Target, a lipoprotein: MRVWLGASLMGLLAGCSLPTALAPGKPNVSEITSKTPKDYAQCVLPAWQRETSRTTQTDISNGYRITAPGSLASDEIVEVVKSKNGSLVSLYQGTPWAKSGSLKKVVQDCL

Starting binder, an antibody Fv: VH: EVQLVESGGGLVQPGGSLRLSCAASGYTFTDYYMHWVRQAPGKGLEWIGGIDIKRDYAIFSPKFKGRFTISADTSKNTAYLQMNSLRAEDTAVYYCARNDDETGMDYWGQGTLVTVSS VL: DIQMTQSPSSLSASVGDRVTITCRASSSIPSDHLHWYQQKPGKAPKLLIYSASTLYSGVPSRFSGSRSGTDFTLTISSLQPEDFATYYCQQLTAIPTFGQGTKVEIK

Folding the sequences together gives this model.
């Protein structure tokens, strides 16, 4: 069931691109914030950079992607995009045994 | 009550193969990751590889890719390390160790000795 | 690959001494991924500290861990007879690596 839902949804979006180097299912955090994508990203980026200095931000359609690079494409990624009800925040932690609780906490605290 | 028990070590000739087992008990096997770590005599710890048992997905140190494989059998709560094309430098104690998303490797087996010699 | 450079390689100390062991990561990692282990001869390693500074269950409070940038430190505030062992740091990312170890010996 998880494989079907994840693969089907990602397959429909694959015309644009997959969100990570690992083919993750659903995001580990999926929440709405009242902040703009810019304000949300400005909260997350410095905090992630304190934990992982190689963290970068890139522009995406209607928002931003913040990437904390890992070894062998084991990145952690948060995307924040404009939505009708504010901004949609999606965190992807598809790396086995290497998921960061502190990076996830920043994502949640910045909401 | 958490126990990890390695088995399958022994003496093997260069070029040979050996399969190690790690039998797990006292916890839900699929809720944790499993790793293989070795230690050559008098040397430090060296990570070989690990498996996400729930996703059936293994990652290896580049040093061992192509010679070693990791698998798990959830019906037996057992992880395996298959070692092929063995060399003298593979002589070591081999440990299995588990971890979850929040801690390090919190439980280790006792180790099983592999000796690669003529 | 993230390499962990541990120092010193060995040290001699007396019961009651304060002992400090440093582990430097070759690039920045989250504290969540840095762990410390104790290993006695003929035994498997035991988890001491996880996420740089959190004591594992049952570990005495004389052990502590800290971070400054890419430098991680294990401190034993007052060395006890049972603390003579080899200590390893580990970064536990997708490709985990251990430091080379620090042997703490009786003076």
């Amino acid at each position: 069931m998880r494989v079907w839902l994840g693969a089907s949804l990602m397959g429909l979006l694959a015309g644009c691109s997959l969100p990570t180097a690992l083919a993750p299912g659903k995001p580990n955090v999926s929440e709405i914030t009242s902040k703009t994508p810019k304000d949300y990203a400005q909260c997350v980026l410095p905090a992630w950079q304190r934990e992982t200095s190689r963290t970068t931000q890139t522009d995406i359609s209607n928002g931003y992607r913040i990437t904390a690079p890992g070894s062998l494409a084991s990145d952690e990624i948060v995307e924040v995009v404009k939505s009708k009800n504010g901004s949609l925040v999606s965190l992807y932690q598809g790396t086995p045994w290497a998921k960061s609780g502190s990076l996830k906490k920043v994502v949640q605290d910045c909401l | 009550e958490v126990q990890l028990v390695e088995s399958g070590g022994g003496l093997v000739q260069p070029g040979g193969s050996l399969r190690l087992s790690c039998a797990a008990s006292g916890y839900t096997f699929t809720d944790y990751y499993m790793h293989w770590v070795r230690q050559a005599p008098g040397k430090g710890l060296e990570w070989i590889g690990g498996i996400d048992i729930k996703r059936d997905y293994a990652i290896f140190s580049p040093k061992f890719k192509g010679r070693f494989t990791i698998s798990a059998d959830t019906s037996k709560n057992t992880a395996y390390l298959q070692m092929n094309s063995l060399r003298a430098e593979d002589t070591a104690v081999y440990y299995c160790a588990r971890n979850d998303d929040e801690t390090g490797m919190d439980y280790w087996g006792q180790g099983t000795l592999v000796t690669v010699s003529s | 690959d993230i390499q962990m450079t541990q120092s010193p390689s060995s040290l001699s100390a007396s019961v009651g001494d304060r002992v400090t062991i440093t582990c430097r990561a070759s690039s920045s990692i989250p504290s969540d991924h840095l762990h410390w282990y104790q290993q006695k001869p003929g035994k498997a390693p035991k988890l001491l500290i996880y996420s740089a500074s959190t004591l594992y269950s049952g570990v005495p409070s004389r052990f502590s861990g800290s971070r400054s940038g890419t430098d991680f430190t294990l401190t034993i505030s007052s060395l006890q007879p049972e603390d003579f062992a080899t200590y390893y740091c580990q970064q536990l990312t997708a490709i985990p690596t251990f430091g080379q170890g620090t042997k703490v010996e009786i003076k």

The site centered on a target loop running from Gly94 to Ser100, flanked by Arg50 to Arg54, Ser71 to Ser74 and a helical stretch at Gly101 to Leu103. At the start, both antibody chains gathered around the target's Trp97. Below, binder residues carry HC (heavy chain) or LC (light chain) and are numbered sequentially along each chain, and unprefixed residues are the target's. All structures and shifts in binding were predicted, not measured.

Given HC Ile51Phe, LC Ser28Tyr and LC Ala94Asn, the first round's variant was expected to fall short of the starting design in binding. It could not be placed reliably on the target. In CDR-L1, LC Ser28 had hydrogen-bonded to the backbone of Glu51 and Ser53, a close fit that tyrosine may have spoiled. But HC Ile51 and LC Ala94 both lay by Trp97, so any of the changes could have been responsible. The starting design remained the current lead.

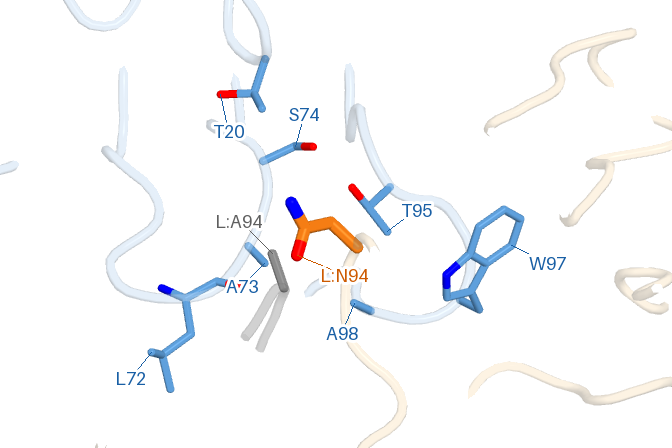
LC Ala94Asn near target Thr95, Trp97 and Ala98, with the old side chain gray, the new one orange and target residues blue. In every panel, a dashed line is a polar contact in that particular model; the text follows the consensus of the predictions, so the two can differ.

Round two tried HC Asp52Val and HC Tyr57Phe in CDR-H2, and essentially no effect on affinity was expected. HC Val52 packed against Trp97, which the aspartate had only grazed, while HC Phe57 lost the tyrosine's contact with Pro96. Gain and loss may have cancelled, and neither change was kept.

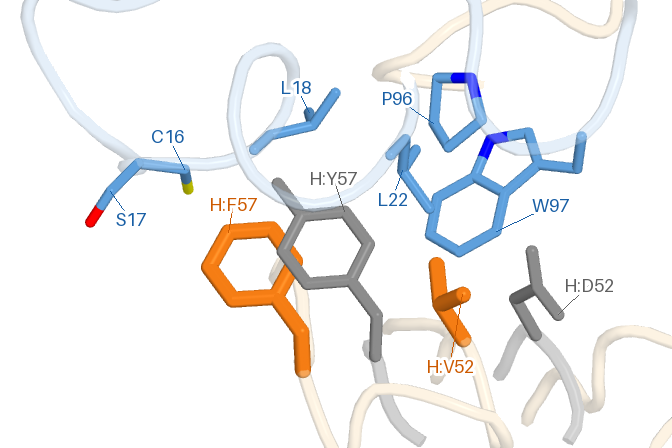
HC Tyr57Phe and HC Asp52Val near target Leu22, Pro96 and Trp97.

Round three, with HC His35Phe, LC Ile29Leu and LC Leu92Asn, weakened predicted affinity and gave no dependable model of the complex. LC Ile29 had hardly reached the target, but HC His35 and LC Leu92 had both lined the space around Trp97. Enlarging one wall while making another polar plausibly suited the indole ring poorly. The lead stood.

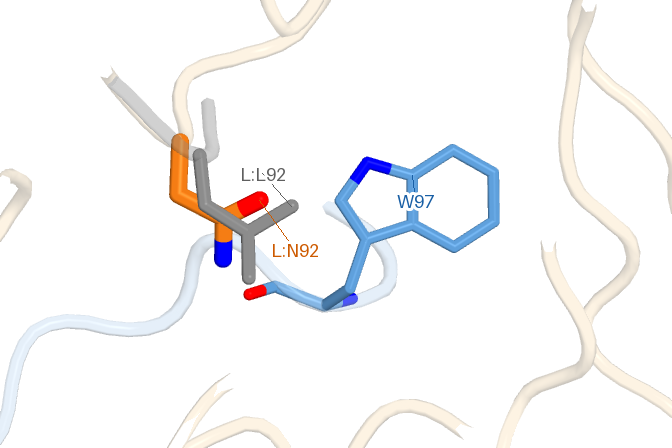
LC Leu92Asn beside target Trp97, with the variant overlaid on the earlier design's pose.

Round four combined HC Tyr57Leu, LC Ile29Phe and LC Ala94Leu, and the computed verdict was a large gain. In CDR-L3, LC Leu94 kept the alanine's backbone hydrogen bond to Trp97 and added packing against Leu72, Ser74 and Pro96, apparently filling space that a methyl group could not. HC Leu57 traded Pro96 for a hydrophobic contact with Leu22, while LC Phe29, like the isoleucine, only brushed Glu51 and Thr52. Hydrogen bonds to Ser71 and Gly101 dropped out elsewhere. Better nonpolar packing was the likely explanation, though no single change could claim it. All three entered the current lead.

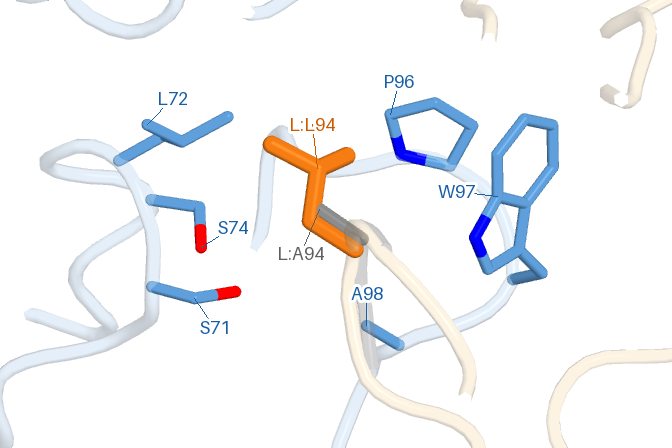
LC Ala94Leu among target Leu72, Ser74, Pro96 and Trp97, with the old binder overlaid on the new pose.

Per the model, HC Glu102Asn and LC Ser31His in round five probably boosted affinity. In CDR-H3, HC Glu102 had made no lasting contact, whereas asparagine, whose amide can both donate and accept hydrogen bonds, reached the backbone of Lys99 and Gly101. LC His31 preserved the serine's backbone bond to Glu51 and also used its ring to pack and hydrogen-bond there. Either change could have helped, and both were carried forward.

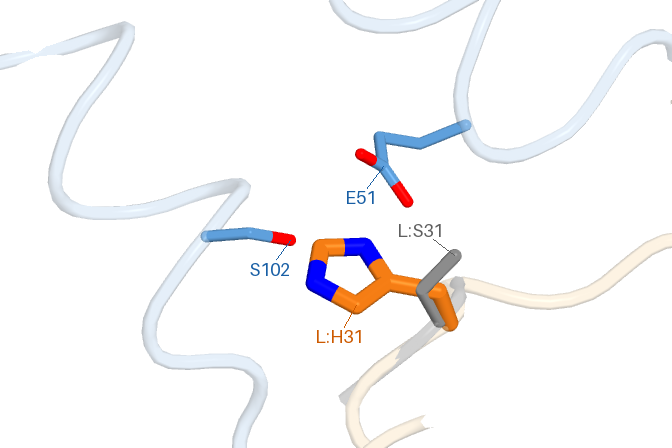
LC Ser31His near target Glu51 and Ser102.

In round six's variant, bearing HC His35Leu, LC Pro30Thr and LC Thr93Asn, the predicted hold on the target was much weaker. No trustworthy pose emerged. HC His35 had packed against Trp97, LC Pro30 had rested on Thr52, Ser100 and Leu103, and LC Thr93 had bonded to Trp97 and, in this model of the lead, Ser71. Disturbing the tryptophan's surroundings, losing proline's rigidity, or both could have been costly. The changes were dropped.

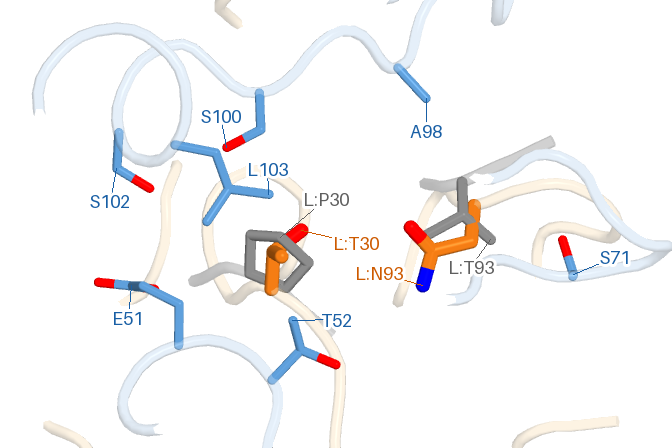
LC Pro30Thr and LC Thr93Asn near target Thr52, Ser71, Ser100 and Leu103, with the variant overlaid on the earlier design's pose.

Given LC Ser27Glu and LC Pro96Ala, round seven's variant was expected to surpass the current lead in binding. The serine in CDR-L1 had scarcely reached Arg54, but the longer, negatively charged glutamate formed a salt bridge with it. LC Ala96 gave up the proline's marginal contact with Trp97, while LC Leu92 settled against that ring. The salt bridge was the most visible explanation, although it was not tested alone. This variant became the current lead.

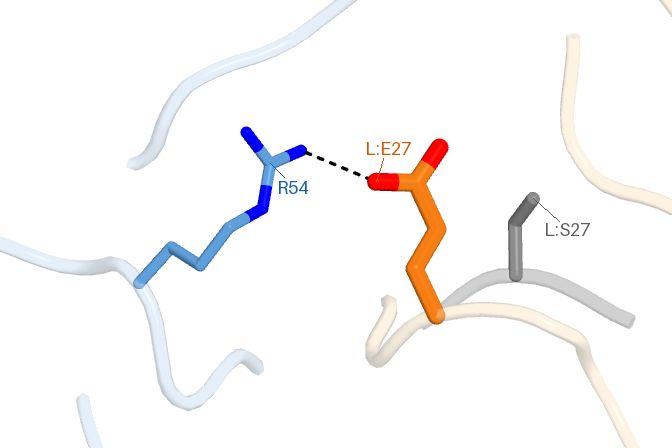
LC Ser27Glu beside target Arg54.

Round eight brought HC Leu57Phe and LC His33Leu, and the expected effect on affinity was severely detrimental. The binder's position became uncertain. HC Leu57 had packed on Leu22, while LC His33 had lain against Ala98 and Ser100 and hydrogen-bonded to the Ala98 backbone, which a leucine side chain cannot do. HC Phe57 had appeared in round two without a net penalty, so suspicion leaned toward the lost histidine, though the background differed. Neither change was retained.

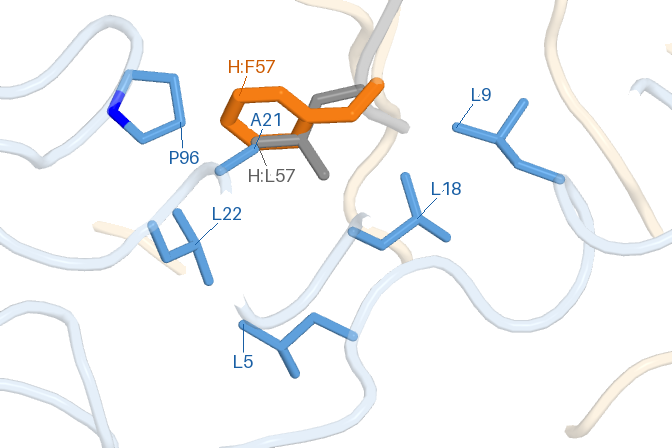
HC Leu57Phe near target Leu5, Leu22 and Pro96, with the variant overlaid on the earlier design's pose.

HC Gly50Trp, HC Ile51Tyr and LC Ile95Asp, in round nine, sharply weakened predicted affinity and left no credible bound arrangement. The two CDR-H2 residues had sat at the edge of Trp97, and LC Ile95 just touched Ser71. Light contact need not mean spare room: two large rings may have crowded the site, and the aspartate put a charge where a nonpolar group had been. The current lead was unchanged.

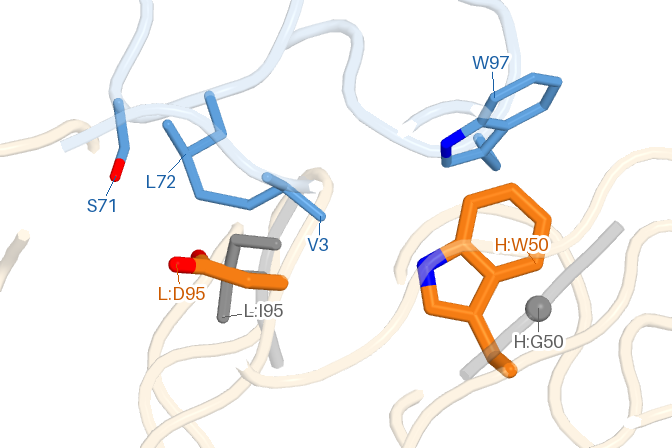
LC Ile95Asp and HC Gly50Trp near target Ser71, Leu72 and Trp97.

Round ten tested LC Phe29Leu, LC Asp32Leu and LC Leu94Tyr, and the computed verdict was a large loss. The model could not settle on a complex. LC Phe29 had made little contact, but LC Asp32 had hydrogen-bonded to Ser100 and Ser102, which leucine's side chain could not do. LC Leu94 by now nestled against Ser74, Thr95, Pro96 and Trp97, where tyrosine may have been too large. All three were discarded.

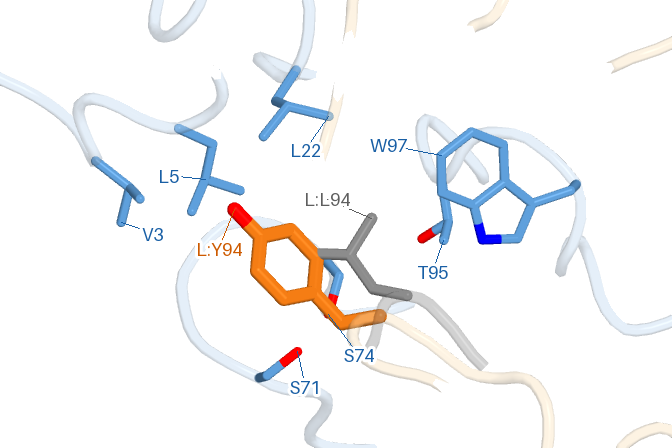
LC Leu94Tyr near target Ser74, Thr95 and Trp97, with the variant overlaid on the earlier design's pose.

Per the model, round eleven's HC Arg55Glu and LC Pro30Ile probably lowered affinity greatly. Reversing the charge might have seemed attractive, since HC Arg55 lay near the positive Lys99. Yet the arginine had donated hydrogen bonds to the backbone of Ala21 and Gly94, and glutamate found no stable partner. LC Ile30 touched the same residues as the proline, but nearby LC Ser28 lost contacts with Thr52 and Ser53, hinting at a subtly altered loop. The lead stayed.

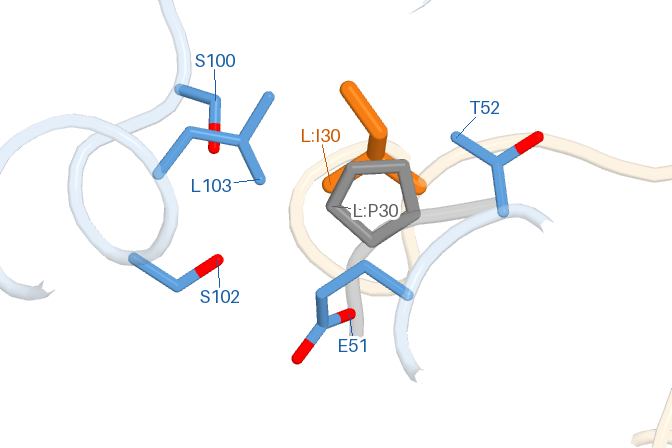
LC Pro30Ile among target Thr52, Ser100 and Leu103.

In round twelve's LC Pro30Asp and LC Asp32Asn variant, the modelled hold on the target was far weaker. LC Asp30 bonded to the Gly101 backbone but lost the proline's packing. LC Asn32 removed a like-charge pairing with Glu51, yet gave up the bonds to Ser100 and Ser102 and merely skimmed Gly101. The binder shifted, and HC Asp101 lost its grip on Trp97 and Ala98, suggesting that this part of CDR-L1 helped position both chains. The pair was set aside.

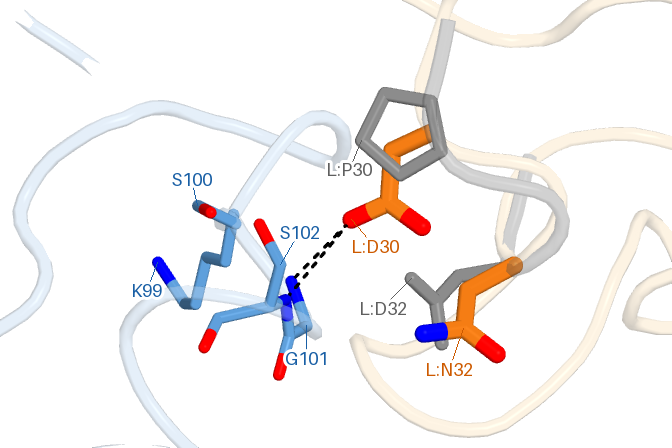
LC Pro30Asp and LC Asp32Asn near target Lys99 to Ser102, with the old binder overlaid on the new pose.

Given LC Asp32His, LC His33Glu and LC Leu94Gln, round thirteen's variant was expected to fall far short of the current lead in binding. Without a reliable structure, the reasons could only be inferred. The CDR-L1 changes replaced the hydrogen-bond partners of Ala98, Ser100 and Ser102, while glutamine put a polar amide where leucine had packed beside Trp97. None was kept.

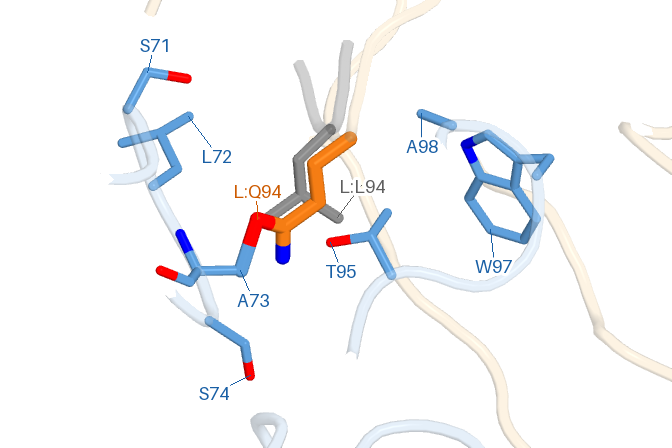
LC Leu94Gln near target Ser74, Thr95 and Trp97.

Round fourteen restored two starting residues with LC His31Ser and LC Leu94Ala, and the expected effect on affinity was detrimental. LC Ser31 retained only the backbone bond to Glu51, and LC Ala94 barely reached the surface that leucine had covered. This supported the value of the larger side chains as a pair, without separating their contributions. The current lead kept both.

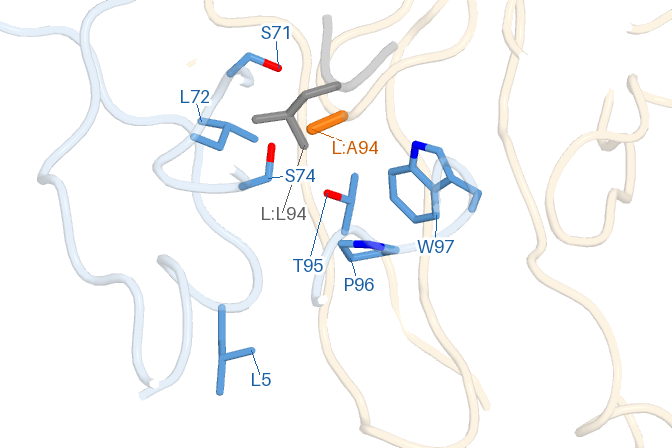
LC Leu94Ala near target Ser74, Thr95, Pro96 and Trp97.

HC Tyr33Arg and LC Leu94Arg, in round fifteen, greatly weakened predicted affinity. In CDR-H1, tyrosine had packed on Pro96 and Trp97. HC Arg33 still touched Trp97 and bonded to the Pro96 backbone, but brought positive charge close to Lys99. LC Arg94 kept the backbone bond to Trp97 and lost the leucine's packing. Charged groups seemed poorly suited to this largely nonpolar patch, and neither was adopted.

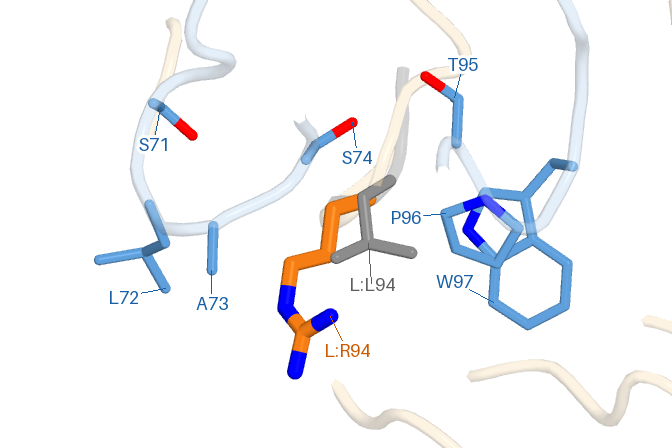
LC Leu94Arg near target Ser74, Thr95, Pro96 and Trp97.

The best design overall came from round seven and was predicted to bind far better than the start, with a confidently modelled interface. It carried HC Tyr57Leu and HC Glu102Asn, along with LC Ser27Glu, LC Ile29Phe, LC Ser31His, LC Ala94Leu and LC Pro96Ala.

Its sequence: VH: EVQLVESGGGLVQPGGSLRLSCAASGYTFTDYYMHWVRQAPGKGLEWIGGIDIKRDLAIFSPKFKGRFTISADTSKNTAYLQMNSLRAEDTAVYYCARNDDNTGMDYWGQGTLVTVSS VL: DIQMTQSPSSLSASVGDRVTITCRASESFPHDHLHWYQQKPGKAPKLLIYSASTLYSGVPSRFSGSRSGTDFTLTISSLQPEDFATYYCQQLTLIATFGQGTKVEIK

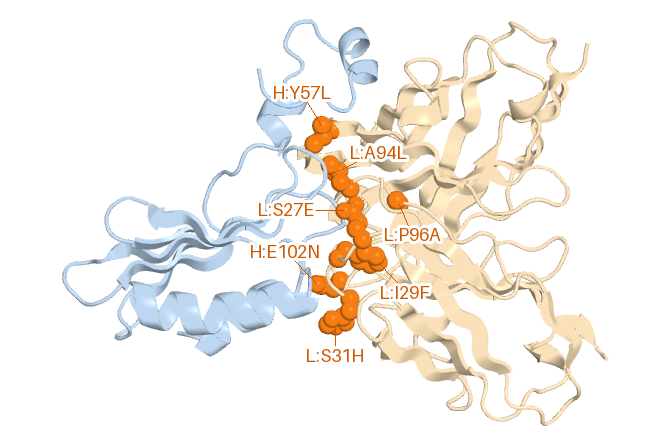
The whole final complex, with the target pale blue, the binder pale orange and side chains that differ from the start as orange spheres.

For this target, the predictions favored a snug, largely nonpolar enclosure for Pro96 and Trp97, built from HC Tyr33, HC His35, HC Trp47, HC Ile59, LC Leu92 and a medium-sized aliphatic residue such as LC Leu94. Nearby, HC Leu57 supplied a hydrophobic partner for Leu22. Around that core, they favored well-placed polar groups: HC Arg55 donating to the target backbone, LC His33 and LC Asp32 bonding along Ala98 to Ser102, and small LC Ser28 against Glu51 to Ser53, with rigid LC Pro30 packed on Leu103. Target charges were met by acidic HC Asp101 at Lys99, acidic LC Glu27 at Arg54, and LC Arg67 and LC His31 at Glu51.

The predictions argued against extra bulk or new charge around Trp97, against replacing LC Pro30, LC Asp32 or LC His33, and against sacrificing hydrogen bonds merely to relieve a nearby like charge. Because every round combined changes, these preferences were better supported as a pattern than at any single position.